Q: A tyrosine on a loop, with a tryptophan on a nearby strand, marks this site on a DUF2442 domain-containing protein from Desulfovibrionaceae.

The target is: MPRYHLRFLKGPNYTLRLAQEATVEAPSFAEALAPFTNWPITEAYDHATATAWNPGTCMYYQEMWEAALLPDEDGDDTATESKA

The starting minibinder, 94 residues long, is: MSEVERELRELREQLRYFREFVEHMLNQAGVRPERVTAEAEVEEDGVAFIITVTAPNGRWVVEKEGRLRRGSDKKVEVMDEILNRLIAEAKRLQ

This is the structural model for those sequences.
Amino acid sequence: MPRYHLRFLKGPNYTLRLAQEATVEAPSFAEALAPFTNWPITEAYDHATATAWNPGTCMYYQEMWEAALLPDEDGDDTATESKA
Amino acid sequence: MSEVERELRELREQLRYFREFVEHMLNQAGVRPERVTAEAEVEEDGVAFIITVTAPNGRWVVEKEGRLRRGSDKKVEVMDEILNRLIAEAKRLQ
Repeated sequence: MPRYHLRFLKGPNYTLRLAQEATVEAPSFAEALAPFTNWPITEAYDHATATAWNPGTCMYYQEMWEAALLPDEDGDDTATESKA
Repeated sequence: MSEVERELRELREQLRYFREFVEHMLNQAGVRPERVTAEAEVEEDGVAFIITVTAPNGRWVVEKEGRLRRGSDKKVEVMDEILNRLIAEAKRLQ
């Protein structure tokens, strides 16, 4: 089962501070985030992270959950691809 | 660490979170970029930056420049304007 490190970040003027964090097991970013928020999720193109920003976020104050997919302990980091 | 160095570090952090928000808002608008990056250069009185939005397979690229001056009360307005222009231009290119 995949594991995710979740961080709740909030603050004014894009000056965000860690307010909460958790590690969860879930089959996907959406399921990992579901216990914490129903905000729209954007998954990064490389599938390593996802963010869910409060839809009421404005220039004065922002809140968001960030999820990072945790690697396995076996140290397989040869997946760096892109050499043109 | 001096107050100037701390302020500049904070500006770079703000830019990092702004980049993430730009990516989010583009997805909410249906653009779905392959990559959104922010490049920053520390200047004497602030940070100059470029946000680059790259379409899947590199079909188009949009770049917008901005500056966040140390001590300015207009930093959020600068970022908001950049965001709106990036969204508008990226939507036109789809």

How do they meet?

A: All the structures and outcomes here are computed predictions, with nothing measured. The binder's first helix runs across the target's Y14, W53 and T42, while its second helix meets the target's N13, Y14 and M59. Each mutant is compared with the working design, the best one up to that point.

Q: Is Q14N predicted to strengthen binding?

A: No, it stays about the same. On the first helix, glutamine lies against the target's Y14 and hydrogen-bonds to T15 and the N13 backbone. The shorter asparagine bonds to the target's L16 backbone instead, in a shifted pose whose new contacts may compensate.

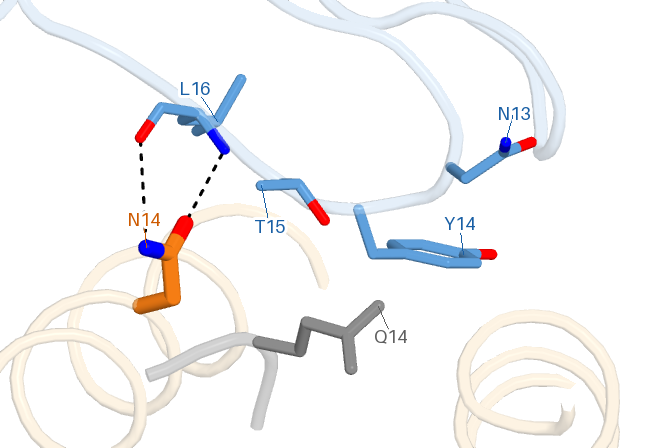
Q14N, with the old side chain gray, the new one orange, and target residues N13, Y14, T15 and L16 blue. Each close-up shows one of several predicted models, with close polar atoms joined by dashes; the text counts only contacts that most of the models share.

Q: Say whether Q14L raises predicted binding.

A: It doesn't; binding is flat. Leucine still touches the target's Y14 but cannot make glutamine's hydrogen bonds, which suggests they add little net benefit. The binder keeps Q14.

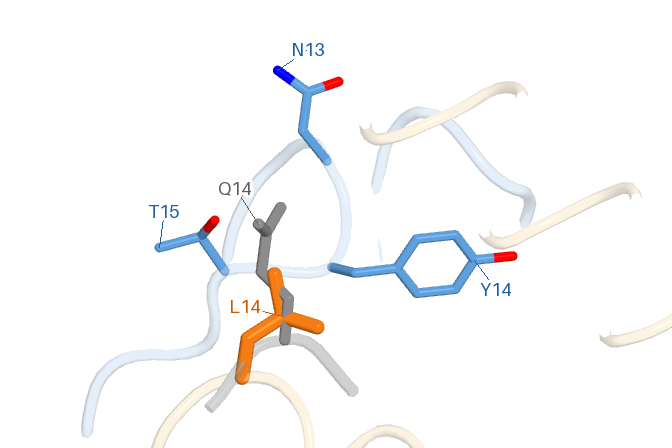
Q14L beside target residues N13, Y14 and T15.

Q: Would you keep H24E or drop it?

A: Drop it; predicted binding suffers badly. Farther along the first helix, histidine rests on the target's P40 and W53 and hydrogen-bonds to T42. The mutant has no reliable placement, so it is only an inference that a carboxylate suits this largely nonpolar spot poorly.

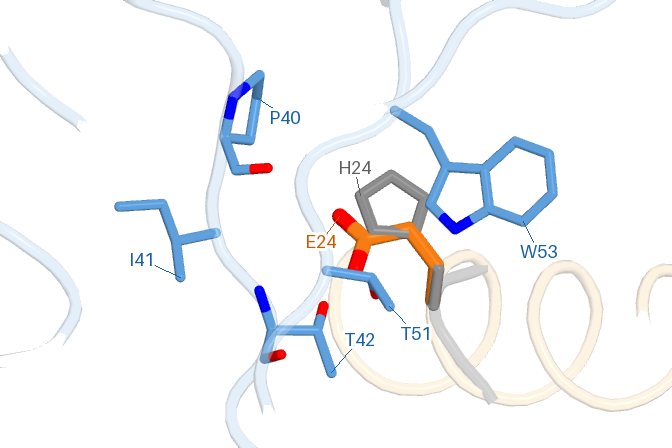
H24E laid onto the earlier design's pose, with target residues including P40, T42 and W53.

Q: In the model, does Q28A tighten or loosen the complex?

A: Neither, to any real extent. Alanine gives up this first-helix position's contact with the target's P40. The binder shifts, losing some hydrogen bonds but forming a salt bridge from its R16 to the target's E66, perhaps an even trade.

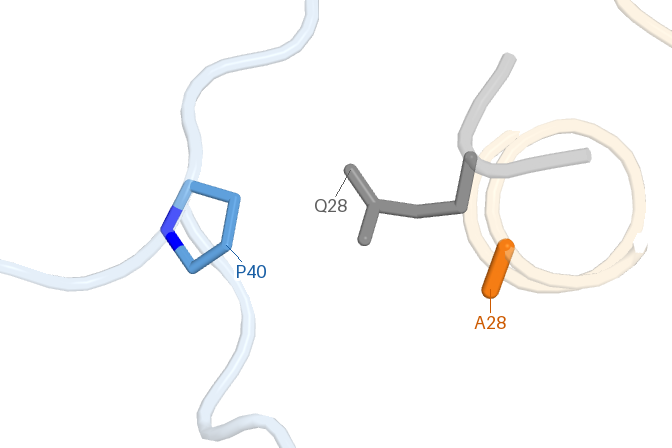
Q28A near the target's P40.

Q: Does H24K strengthen the modelled binding?

A: No, it stays about level. Lysine holds on to the target's W53 but loses P40 and T42, and the pose moves, with new salt bridges elsewhere. A long, positive side chain may suit the tryptophan ring better than glutamate does. The binder's H24 stays.

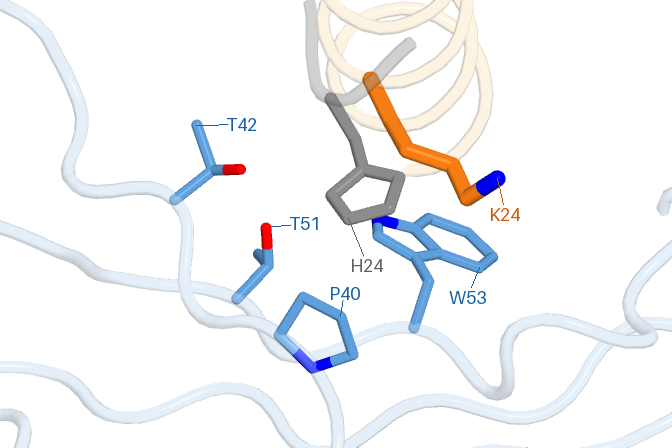
H24K with target residues P40, T42, T51 and W53.

Q: Tell me whether F21V raises binding.

A: It doesn't; it lowers predicted binding. This first-helix phenylalanine spans the target's Y14, W53 and T57. Valine is probably too short to do so, though the mutant's pose is uncertain.

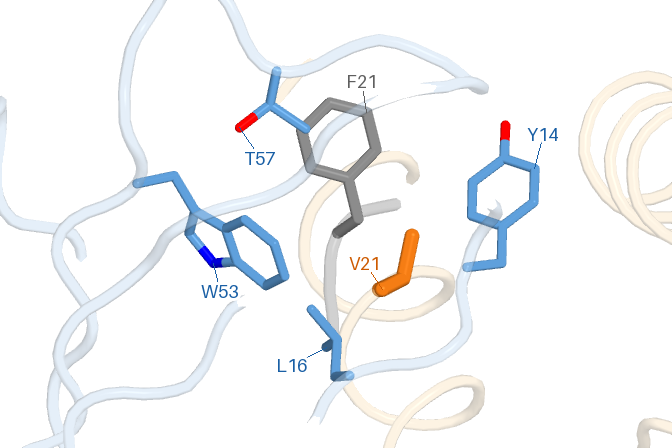
F21V among target residues Y14, L16, W53 and T57.

Q: Is Y17Q one to keep or drop?

A: Drop it; computed binding suffers. One turn before the binder's F21, tyrosine covers the target's L16 and M64. Polar glutamine is presumably a poorer partner for these greasy side chains, but no dependable pose emerges to confirm it.

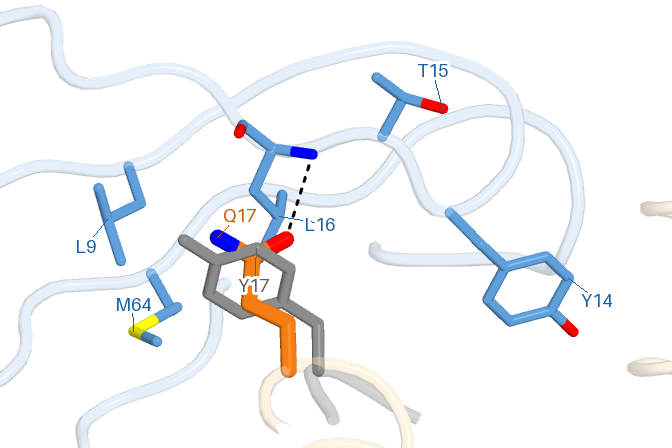
Y17Q with target residues including L9, L16 and M64.

Q: Does E23L tighten or loosen the modelled complex?

A: It tightens it greatly, and this mutant becomes the working design. The first-helix glutamate only grazes the target's T42, A44 and Y45, whereas leucine settles against T42. The binder's P56 also reaches the target's Y45, while its Q28 leaves the target's P40. A nonpolar side chain likely fits threonine's methyl group better and avoids the cost of stripping water from a charge.

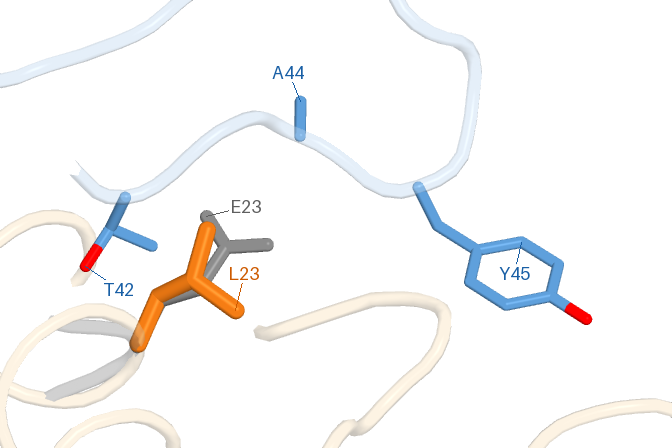
E23L beside target residues T42, A44 and Y45.

Q: With L23 in place, does F21S strengthen binding?

A: No, predicted binding gets much weaker. The ring that meets the target's Y14, W53 and T57 is gone, and the binder cannot be placed with confidence. Together with valine, serine points to a need for nonpolar bulk here.

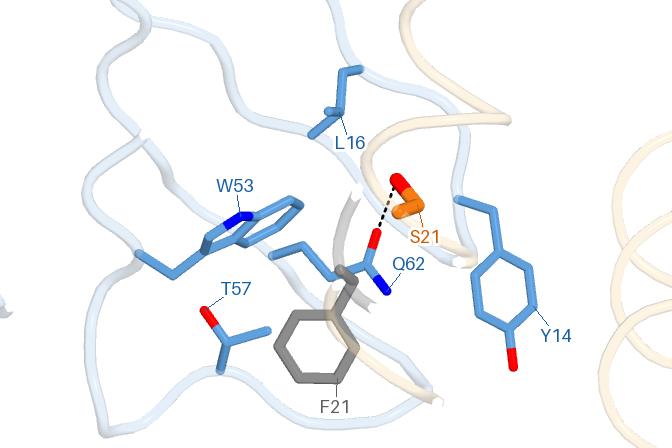
F21S with target residues including Y14, W53 and T57.

Q: Say whether P56N is expected to raise binding.

A: It isn't; it lowers it sharply. Proline, on the binder's second strand, leans on the target's Y45. Asparagine finds no lasting partner, and the pose shifts, pulling the binder's Q14 off the target's N13 and Y14.

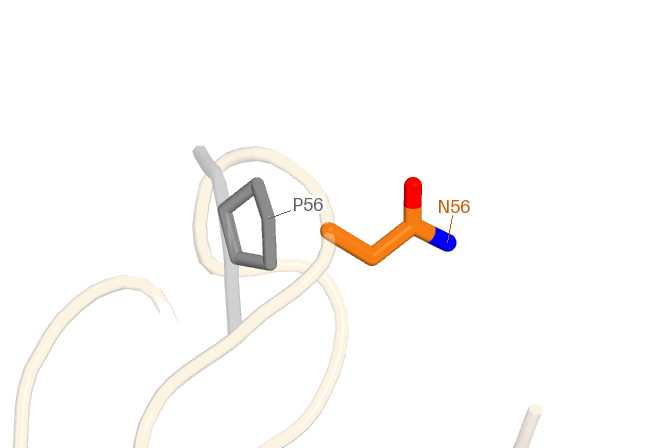
P56N, with the old binder laid onto the new pose and no target residue near enough to draw.

Q: Would you keep or drop E13Y?

A: Drop it; modelled binding suffers heavily. This first-helix glutamate forms a salt bridge with the target's R17, and neutral tyrosine offers no stable contact in return. The binder moves, bringing its K75 to the target's Y14 and T15, apparently without making up the loss.

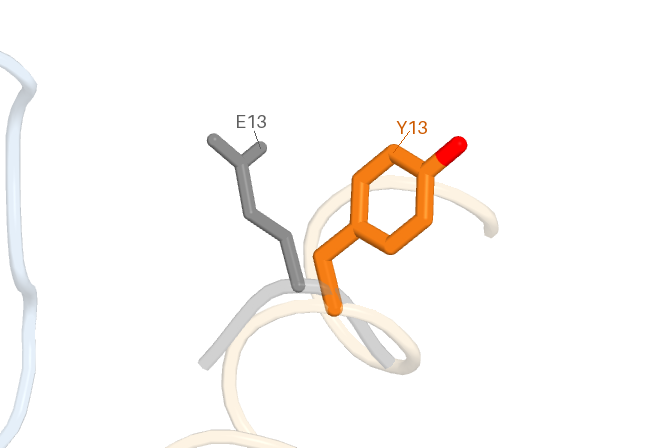
E13Y, with the old binder laid onto the new pose and no target residue in drawing range.

Q: In the model, does E34F tighten or loosen the complex?

A: It loosens it. Glutamate on the binder's first strand lies along the target's Y45, while phenylalanine hardly brushes it. Two rings can pair well, but the geometry here seems not to allow it.

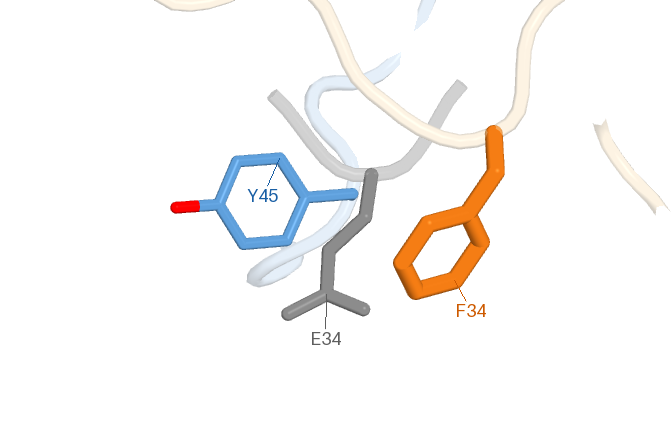
E34F near the target's Y45.

Q: Does E20F strengthen binding?

A: No, it is predicted to get far weaker. The first-helix glutamate only skims the target's T51 and W53, and phenylalanine presses on both, plus T49. But the pose shifts, parting the binder's Q14 from the target's N13 and Y14, and its H24 from the target's P40. The ring may win local contact at the expense of the overall fit.

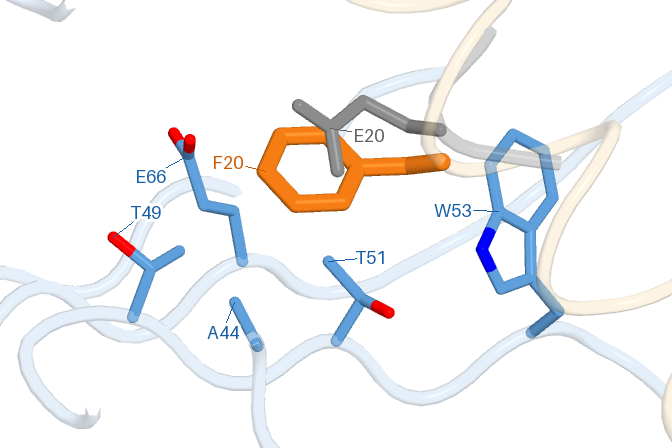
E20F with target residues including T49, T51 and W53.

Q: Tell me whether F18H raises computed binding.

A: It doesn't; it lowers it a great deal. Like the first-helix phenylalanine, histidine touches the target's Y14, and it adds a hydrogen bond to that backbone. However, the binder's Q14 changes partners and its H24 loses the target's P40. A smaller, more polar ring may seat the helix less well.

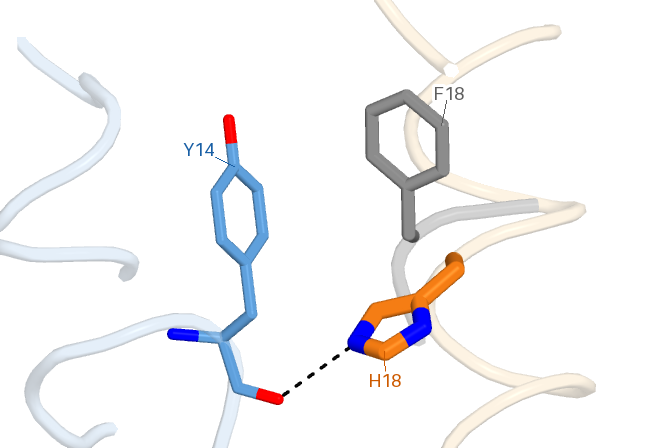
F18H against the target's Y14.

Q: Keep or drop P56R?

A: Keep it; predicted binding improves, making E23L+P56R the working design. Arginine gives up proline's contact with the target's Y45 and has no consistent partner. Elsewhere, the binder's Q14 bonds to the target's T15 and its Y17 reaches the target's Y14, while its F21 leaves the target's T57. Asparagine loses the same Y45 contact and fares badly, so direct contacts don't explain the gain.

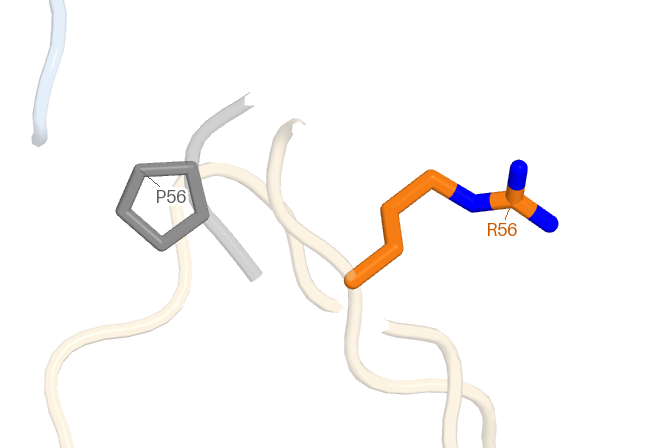
P56R, with the old binder laid onto the new pose and no target residue close enough to show.

Q: Does H24M tighten or loosen that complex in the model?

A: It loosens it considerably. Methionine touches the target's T42 and W53, but lacks histidine's contact with P40 and hydrogen bond to T42. Those losses may not be the whole story, since lysine sheds them without clear cost in the starting design.

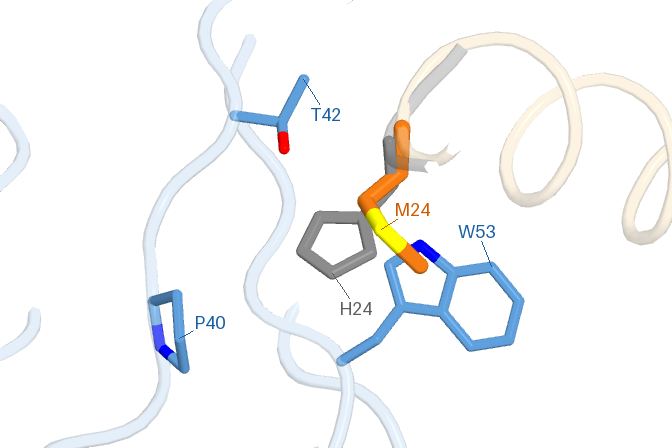
H24M with target residues P40, T42 and W53.

Q: Is V76G expected to strengthen binding?

A: No, it gets much weaker. On the second helix, valine nestles among the target's N13, M59 and Y60. Glycine scarcely reaches the target, probably leaving a gap, and its flexibility may also unsettle the helix.

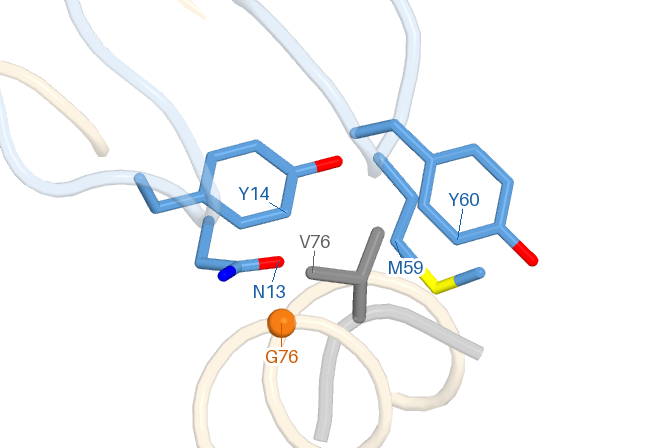
V76G with target residues N13, Y14, M59 and Y60.

Q: Say whether F18L raises binding.

A: It doesn't; predicted binding falls steeply. Leucine still meets the target's Y14, but the binder's Y17, E34 and E77 lose their packing against the target's Y14, Y45 and Y60, respectively. Taken with histidine, this suggests that the position needs both phenylalanine's shape and its nonpolar character.

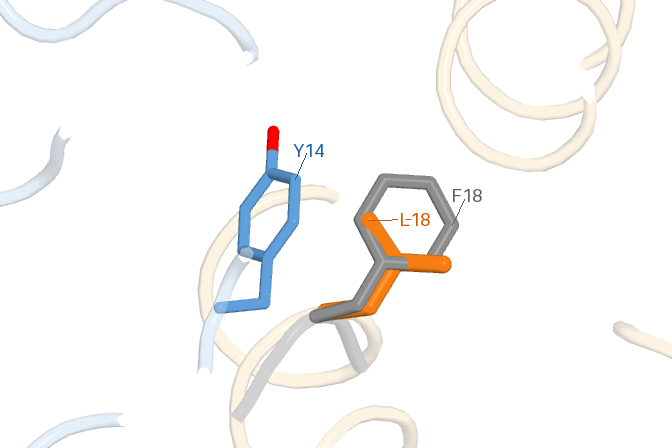
F18L beside the target's Y14.

Q: Would you keep E13R or drop it?

A: Either way; modelled binding hardly shifts, and the replacement isn't carried forward. In this working design, neither glutamate nor arginine stays in touch with the target. Tolerating a reversed charge suggests that the lost salt bridge alone may not explain E13Y.

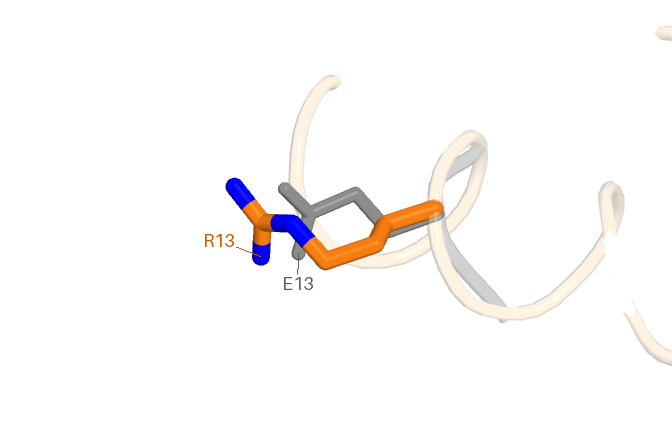
E13R, with no target residue close enough to draw.

Q: Which design ranks highest overall?

A: E23L+P56R, which is predicted to bind far better than the start, with a confidently modelled interface.

Its sequence is: MSEVERELRELREQLRYFREFVLHMLNQAGVRPERVTAEAEVEEDGVAFIITVTARNGRWVVEKEGRLRRGSDKKVEVMDEILNRLIAEAKRLQ

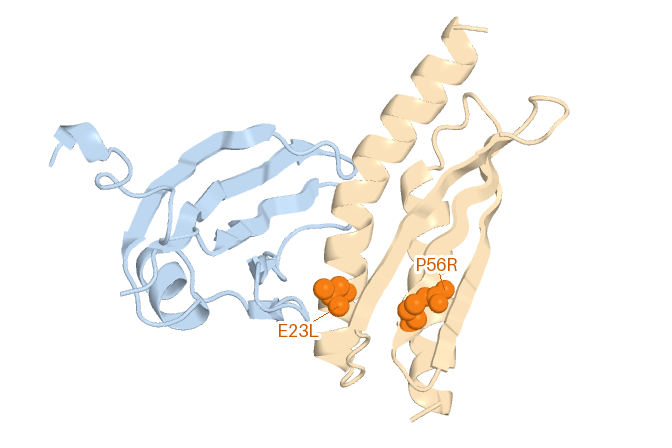
The whole final complex, with the target pale blue, the binder pale orange and the E23L+P56R side chains as orange spheres.

Q: So what does this target want from a binder?

A: The predictions favor a helix whose aromatic Y17, F18 and F21 gather around the target's Y14, with F21 also reaching the target's W53. They favor histidine at binder position 24, against the target's P40, T42 and W53, and leucine at 23, against its T42. On the second helix, the binder's V76 supplies nonpolar bulk beside the target's M59 and Y60. Arginine is favored at binder position 56, for unclear reasons, while 14 and 28 tolerate the replacements tried.

In the binder, the predictions argue against shrinking the aromatic residues or V76, against glutamate or methionine at 24 and asparagine at 56, and against adding rings at 13, 20 or 34.